Minibinder Mutations Against an Anaerolinea JAB Domain

A tryptophan on one of the target's helices marks this site, with a phenylalanine about a turn away. The target is a JAB domain-containing protein from Anaerolinea, and the binder is a helical minibinder of 70 residues. Every structure and outcome here is a computed prediction, and none comes from an assay.

Target sequence: MRFPEDMVEQILNHMQGNLQEERCGLIGGVNGEAHLFLPITNILHSPTRFRMDASEQWQAFQTFEAQGLELMAIVHSHPNGPSVPSPTDLAEFAYPGVLYLIAAPTAEGWQLRGFWLDEGQIREEGLEISRNASS

Starting binder: MTEDERLFRLVIQTLRFNSKDPKGFDKFIKENEEEIKKDFIEVLKKEYSDEAIVDFVDEFLEKYPQFAKN

Here is the predicted structure of the unmutated complex.
Amino acid sequence: MRFPEDMVEQILNHMQGNLQEERCGLIGGVNGEAHLFLPITNILHSPTRFRMDASEQWQAFQTFEAQGLELMAIVHSHPNGPSVPSPTDLAEFAYPGVLYLIAAPTAEGWQLRGFWLDEGQIREEGLEISRNASS
Amino acid sequence: MTEDERLFRLVIQTLRFNSKDPKGFDKFIKENEEEIKKDFIEVLKKEYSDEAIVDFVDEFLEKYPQFAKN
Repeated sequence: MRFPEDMVEQILNHMQGNLQEERCGLIGGVNGEAHLFLPITNILHSPTRFRMDASEQWQAFQTFEAQGLELMAIVHSHPNGPSVPSPTDLAEFAYPGVLYLIAAPTAEGWQLRGFWLDEGQIREEGLEISRNASS
Repeated sequence: MTEDERLFRLVIQTLRFNSKDPKGFDKFIKENEEEIKKDFIEVLKKEYSDEAIVDFVDEFLEKYPQFAKN
């Protein structure tokens, strides 16, 4: 799964925009390559849960379809850690074929980790970050 | 593909994404697709808007709470 370096920067900046709440977004892509990150409002404004604004989510799916993209990943923050999916994440966001990204603080700064959530199982995906999309 | 069929495909994707049980949702859609599509098209006939589509999503999850997230 390949992500442009500038998109990873954009994601991590969005996720750090308010440390009192989980922030979220959707990523559209094709053939395992991320093309578009769309930040989405978390209507719960909670540090431990998120629910995407329904209108923004609907607009995101239309935008992906219009650009020939598929839903590739869901991303949200754990502003107080840990950098792994919670039991709630596994129960509510285990979609076959959709990558689950967690943005969380570490000793080395905020990092992005990806996971496959399937059949009650969690498997980490190593993210490939490309420099060729850097501005 | 007609515009109504395109929108129906997208609204099913939106419903699936909002479901806590995507595999059960897929089976339910497969078994009830024609009825759900008919209901969706009737919504569009009354109001062809993003607001009506978002309302359809919310009402679907209220009607079938087994798919609604907590």

The binder's first and third helices meet around target Trp58. The first also runs past the target's Phe61 and Glu65, while the binder's tail reaches target Arg49, Arg51 and Glu92. Each mutant is built on and compared with the template, the best design so far.

1. K20R changes a binder loop lysine that only grazes target Ala91 and Glu92. Assuming the binder acquires it, the complex is predicted to be less stable. Arginine merely brushes Ala91, and binder Asp50 loses its hydrogen bond to target Gln62. The local contacts do not explain the loss.

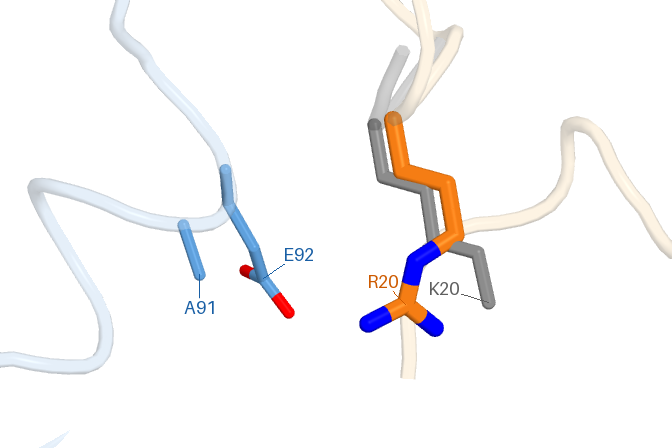
K20R near target Ala91 and Glu92, with the old side chain gray, the new one orange and target residues blue. Dashes in these pictures mark polar contacts in a single prediction; only those that persist from model to model count as bonds in the text.

2. L10F replaces a first-helix leucine packed against target Trp58, Gln62 and Glu65. The mutation severely compromises predicted affinity. No reliable bound arrangement emerges, so I can only infer that a rigid ring fits poorly where leucine sits.

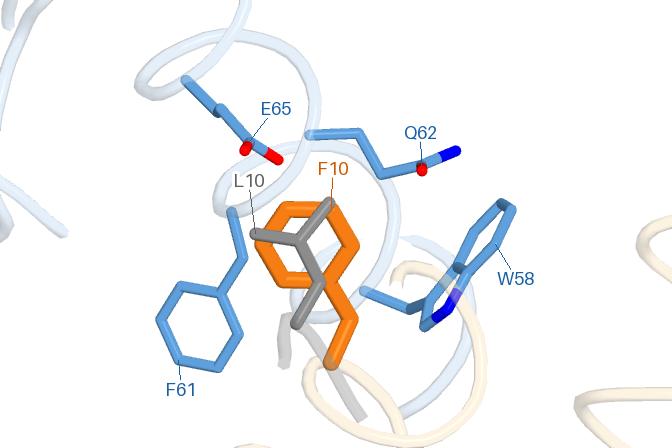
L10F with target Trp58, Phe61, Gln62 and Glu65.

3. N70H alters the binder's terminal residue, whose backbone hydrogen-bonds to target Arg49 and Arg51. The binder bearing it performs much like the template in the predictions, but is not adopted. Histidine keeps the bond to Arg49, and a main-chain contact plausibly depends little on the side chain.

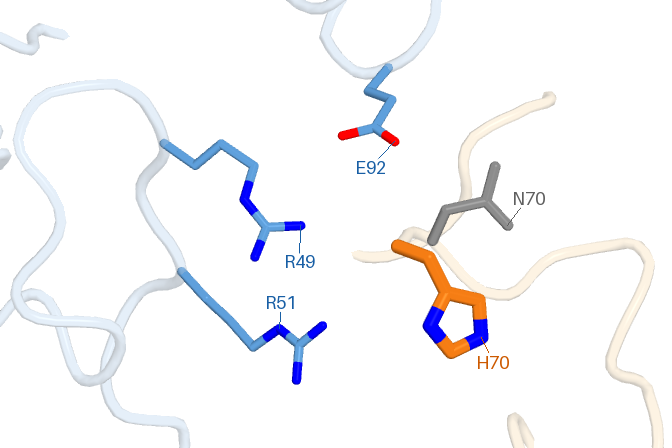
N70H with target Arg49, Arg51 and Glu92.

4. L10W/F17N/N70R revisits those last two positions and replaces binder Phe17, which nestles among target Leu26, Met52, Gln57, Phe61, Leu71 and Ile74. If the binder takes on all three, its predicted engagement is badly impaired. It finds no convincing placement. Bulk at 10 and a polar residue facing a hydrophobic pocket are both suspects, but neither is isolated.

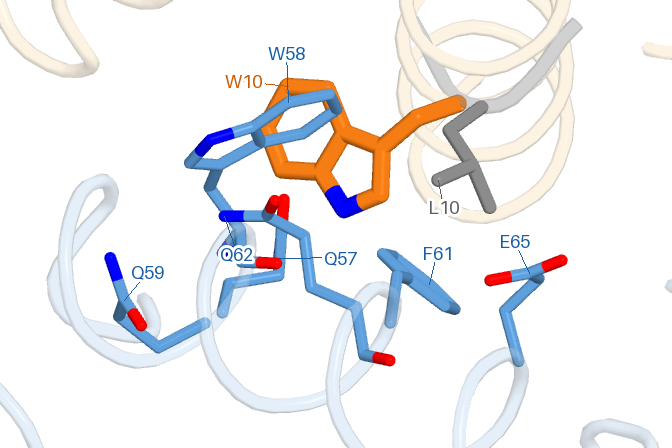
L10W, with the mutant laid onto the earlier design's pose, beside target Trp58, Phe61, Gln62 and Glu65.

5. P22L/F60M/N70R changes a second-helix proline that skims target Ala94 and Tyr95, a phenylalanine with no steady target contact, and the terminal asparagine. Provided all three are present, the binder's hold is expected to loosen. Leu22 packs on Tyr95 and Met60 stays off the target, but Arg70 comes close to target Arg51, so repulsion may contribute. Binder Lys23 also loses its salt bridge to target Glu119.

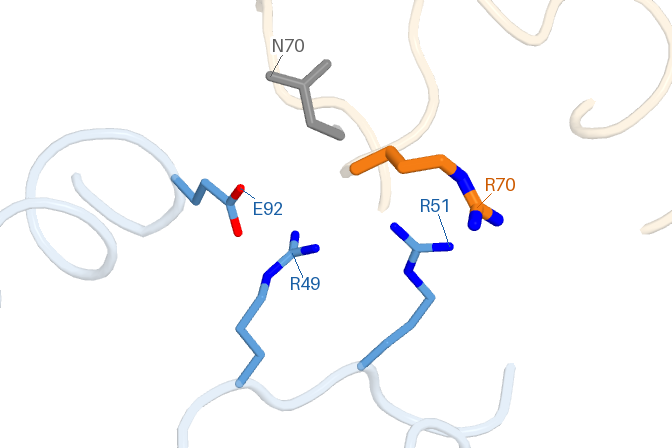
N70R with target Arg49, Arg51 and Glu92.

6. R6N/T14Y/I53Y replaces the arginine salt-bridged to target Glu65, the threonine against target Phe61 and the isoleucine against target Trp58. My read of the prediction is a large loss in affinity. The mutant has no dependable docking position, and with a charge removed and two rings added, the blame cannot be divided.

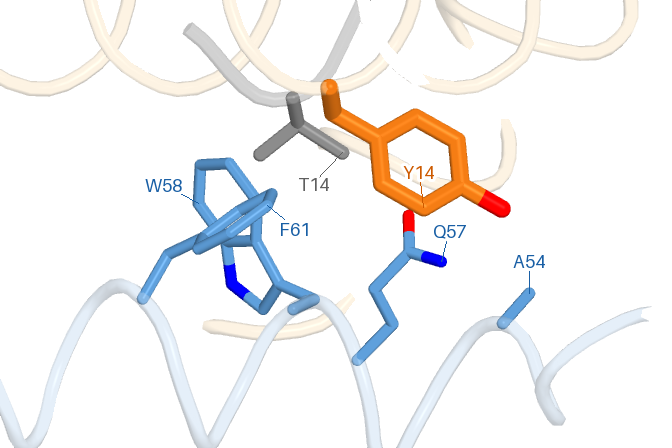
T14Y with target Ala54, Gln57, Trp58 and Phe61.

7. R6N now comes alone, at the first-helix arginine that both packs and pairs with target Glu65. Assuming the binder acquires it, the modelled complex is far less stable. Asparagine hardly reaches Glu65, suggesting that arginine's length and charge matter. This mutation could account for the previous result without either tyrosine.

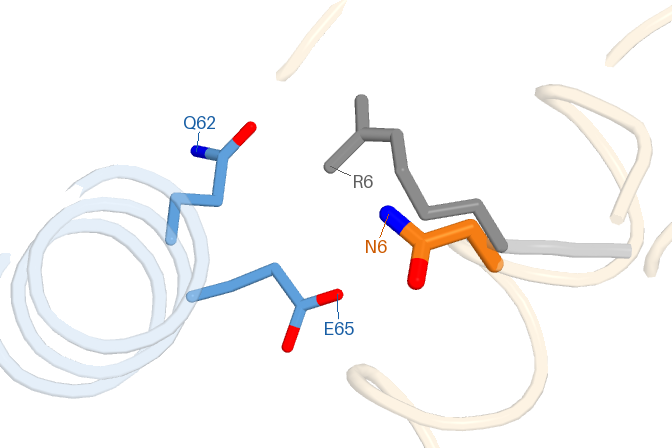
R6N with target Gln62 and Glu65.

8. F17W enlarges the binder ring in the pocket lined by target Leu26, Met52 and their neighbors. The mutation compromises predicted affinity. Tryptophan keeps the target's Phe61, Leu71 and Ile74, and adds packing and a backbone hydrogen bond with Tyr95, but gives up Leu26, Met52 and Gln57. The indole probably cannot seat as the phenyl ring does.

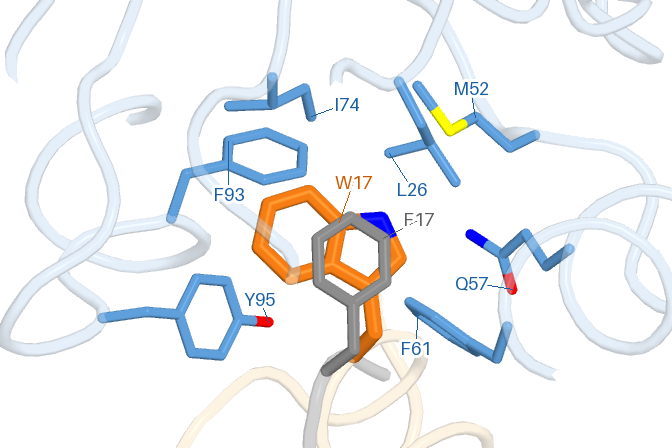
F17W with target Leu26, Met52, Gln57, Phe61, Ile74 and Tyr95.

9. L7F replaces a first-helix leucine resting on target Trp58. The binder bearing it is predicted to underperform the template. Phenylalanine makes only glancing contact with target Trp58 and Gln62, and hydrogen bonds from binder Asp50 to Gln62 and binder Lys69 to the target's Glu92 backbone disappear. The ring may disturb the overall seating.

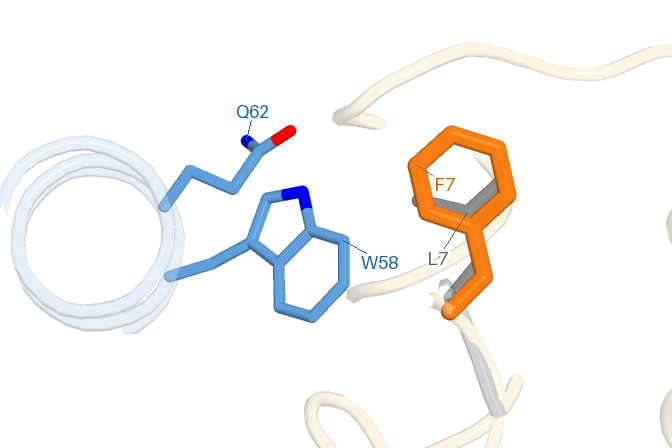
L7F with target Trp58 and Gln62.

10. F17M/K20A/I53Y changes the pocket phenylalanine, the loop lysine near target Ala91 and the third-helix isoleucine on target Trp58. If the binder takes these on, its computed engagement is greatly impaired. Tyr53 still packs on Trp58 and Ala20 grazes Ala91, while Met17 trades the target's Met52, Gln57 and Leu71 for Tyr95. Binder Thr14 moves from target Phe61 to Ala54. Poorer pocket filling is plausible, though not isolated.

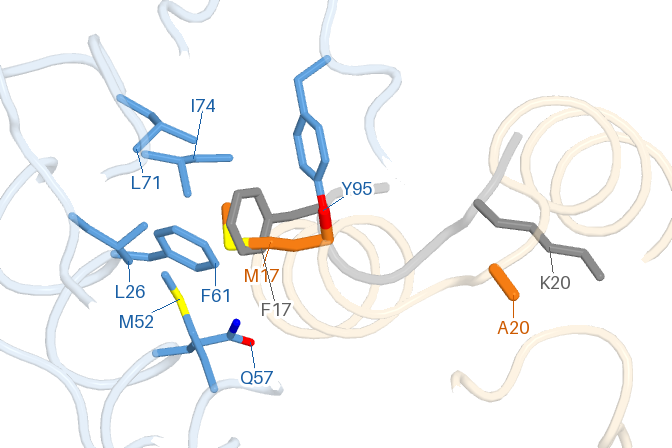
F17M and K20A with target residues including Leu26, Met52, Phe61, Ile74 and Tyr95.

11. D50T replaces a third-helix aspartate that packs on target Trp58 and hydrogen-bonds to it and Gln62. Provided threonine is present, the predicted hold loosens. It packs against target Ser55 and Trp58 but makes neither hydrogen bond, so the carboxylate seems to offer something that packing does not replace.

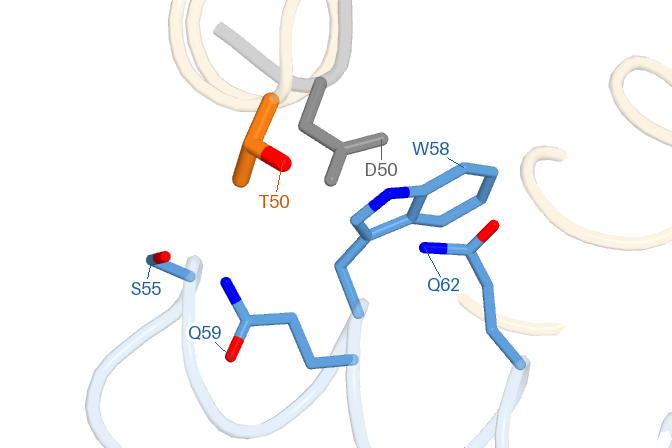
D50T with target Ser55, Trp58, Gln59 and Gln62.

12. L7M/K20E/K23Y alters the leucine on target Trp58, the lysine near target Glu92 and the second-helix lysine paired with target Glu119. I read the calculation as a steep drop in affinity. Met7 keeps Trp58, Glu20 skims target Ala91, and Tyr23 exchanges the salt bridge for packing on target Pro96 and a hydrogen bond to Asp118. Losing positive charge near these acidic residues may be the cost.

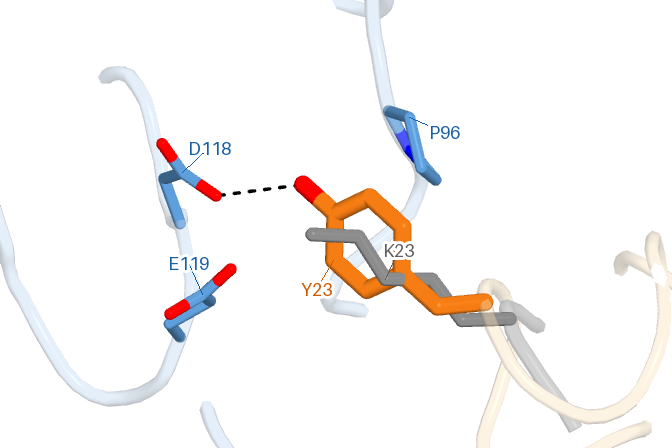
K23Y with target Pro96, Asp118 and Glu119.

13. D50Y returns to the aspartate bonded to target Trp58 and Gln62. Assuming the binder acquires it, the complex is predicted to be much less stable. Tyrosine packs on Trp58 without either hydrogen bond, while binder Leu7 loses Trp58 and binder Val54 loses target Ala54. Its bulk probably adds crowding to the deficit seen with threonine.

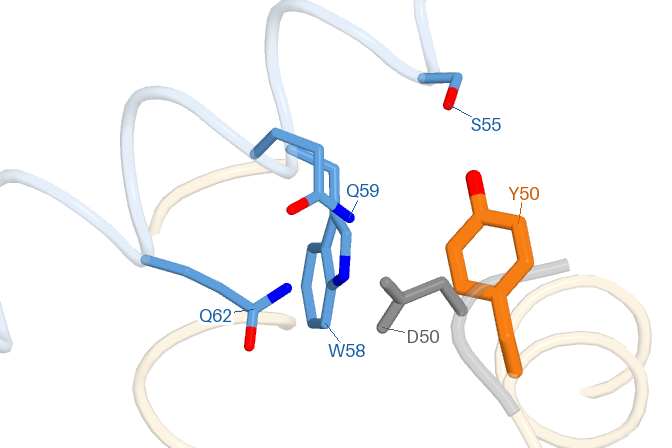
D50Y with target Ser55, Trp58, Gln59 and Gln62.

14. V11M/K20Y/K23H changes a first-helix valine on target Trp58 and the same two lysines. These mutations compromise predicted affinity. Tyr20 packs on target Ala91 and Glu92, but Met11 makes only slight contact with Trp58 and His23 scarcely meets target Glu119. The missing salt bridge is again a candidate, though never tested alone.

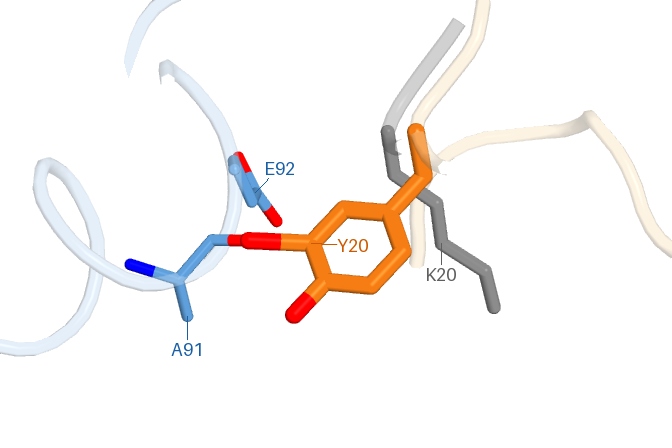
K20Y with target Ala91 and Glu92.

15. L7F/N18L/N70R combines mutations at the leucine on target Trp58, the first-helix asparagine hydrogen-bonded to target Gln57, and the terminus. The binder bearing them falls far short of the template in the predictions. Phe7 does pack on Trp58 here, and Arg70 keeps the backbone bond to target Arg49. Leu18 substitutes packing on target Ala54 and Gln57 for the hydrogen bond, and binder Phe17 loses target Met52. Either shift could compound the cost of L7F.

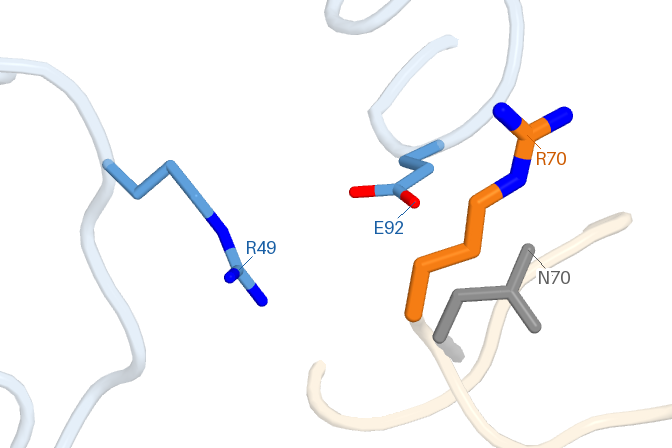
N70R with target Arg49 and Glu92.

16. L7F/V11A/Q13V alters two first-helix residues on target Trp58 and a glutamine on target Phe61. If the binder takes on this set, its modelled engagement is severely impaired. No credible complex forms. L7F is unfavorable alone, and shortening the other two side chains may strip away further packing.

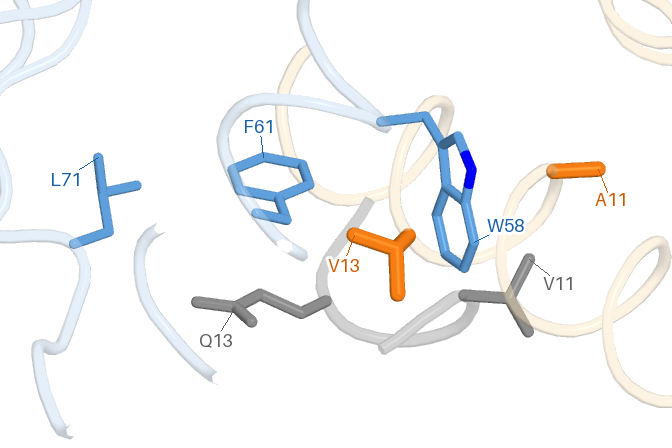
Q13V and V11A with target Trp58, Phe61 and Leu71.

17. T14L replaces the small, polar first-helix threonine that touches target Phe61. Provided leucine is present, the hold is predicted to tighten, and this mutant becomes the template. Leu14 spans the target's Gln57, Trp58 and Phe61, probably filling hydrophobic space that threonine leaves open. Binder Tyr48 gains a hydrogen bond to Trp58 while binder Asp50 loses its bonds to Trp58 and Gln62, so those are evidently not indispensable.

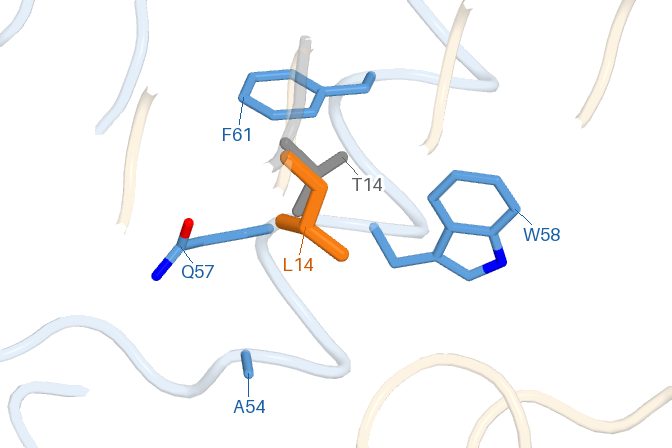
T14L with target Ala54, Gln57, Trp58 and Phe61.

18. D4E/V11L/V57F, added to T14L, changes the valine on target Trp58 and two residues without steady target contacts, in the first and third helices. My read of the prediction is a gain in affinity, and all three are carried forward. Glu4 stays off the target and Leu11 only brushes Trp58, but Phe57 reaches target Ala54. Binder Asp50 regains its bond to Trp58, and binder Arg16 packs on target Tyr95, although binder Phe17 loses target Gln57. Broader packing may explain the gain, but no single mutation can be credited.

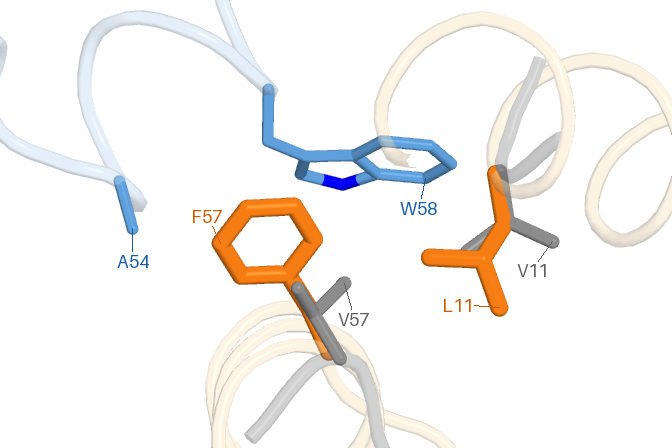
V11L and V57F with target Ala54 and Trp58.

The best design is D4E/V11L/T14L/V57F, predicted to bind far better than the starting binder, with a confidently modelled interface.

Final binder: MTEEERLFRLLIQLLRFNSKDPKGFDKFIKENEEEIKKDFIEVLKKEYSDEAIVDFFDEFLEKYPQFAKN

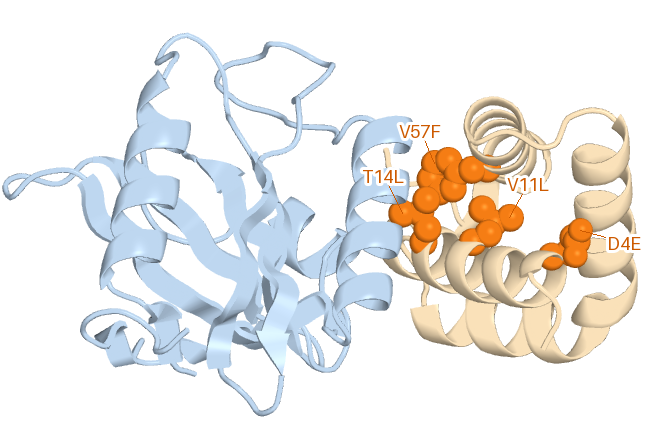
The final complex, with the target pale blue, the binder pale orange and side chains that differ from the start as orange spheres.

The predictions favor a binder that surrounds the target's Trp58 and Phe61 with aliphatic side chains: leucines at binder positions 7, 10 and 14, supported by Ile53 and Val54. Phenylalanine at 17 suits the pocket formed by target Leu26, Met52, Leu71 and Ile74. A second phenylalanine, at 57, can extend the packing to target Ala54, though its support comes only from a combined mutant.

Around this core, the predictions favor arginine at binder position 6 to pair with target Glu65, and aspartate at 50 beside target Trp58. On weaker evidence, they favor keeping binder Asn18 for target Gln57, and the lysines at 20 and 23. The terminal residue binds through its backbone and tolerates histidine, while arginine there appears only in mutants predicted to be weaker. They disfavor aromatic rings at 7, 10 and 50, tryptophan at 17, and a short neutral residue at 6.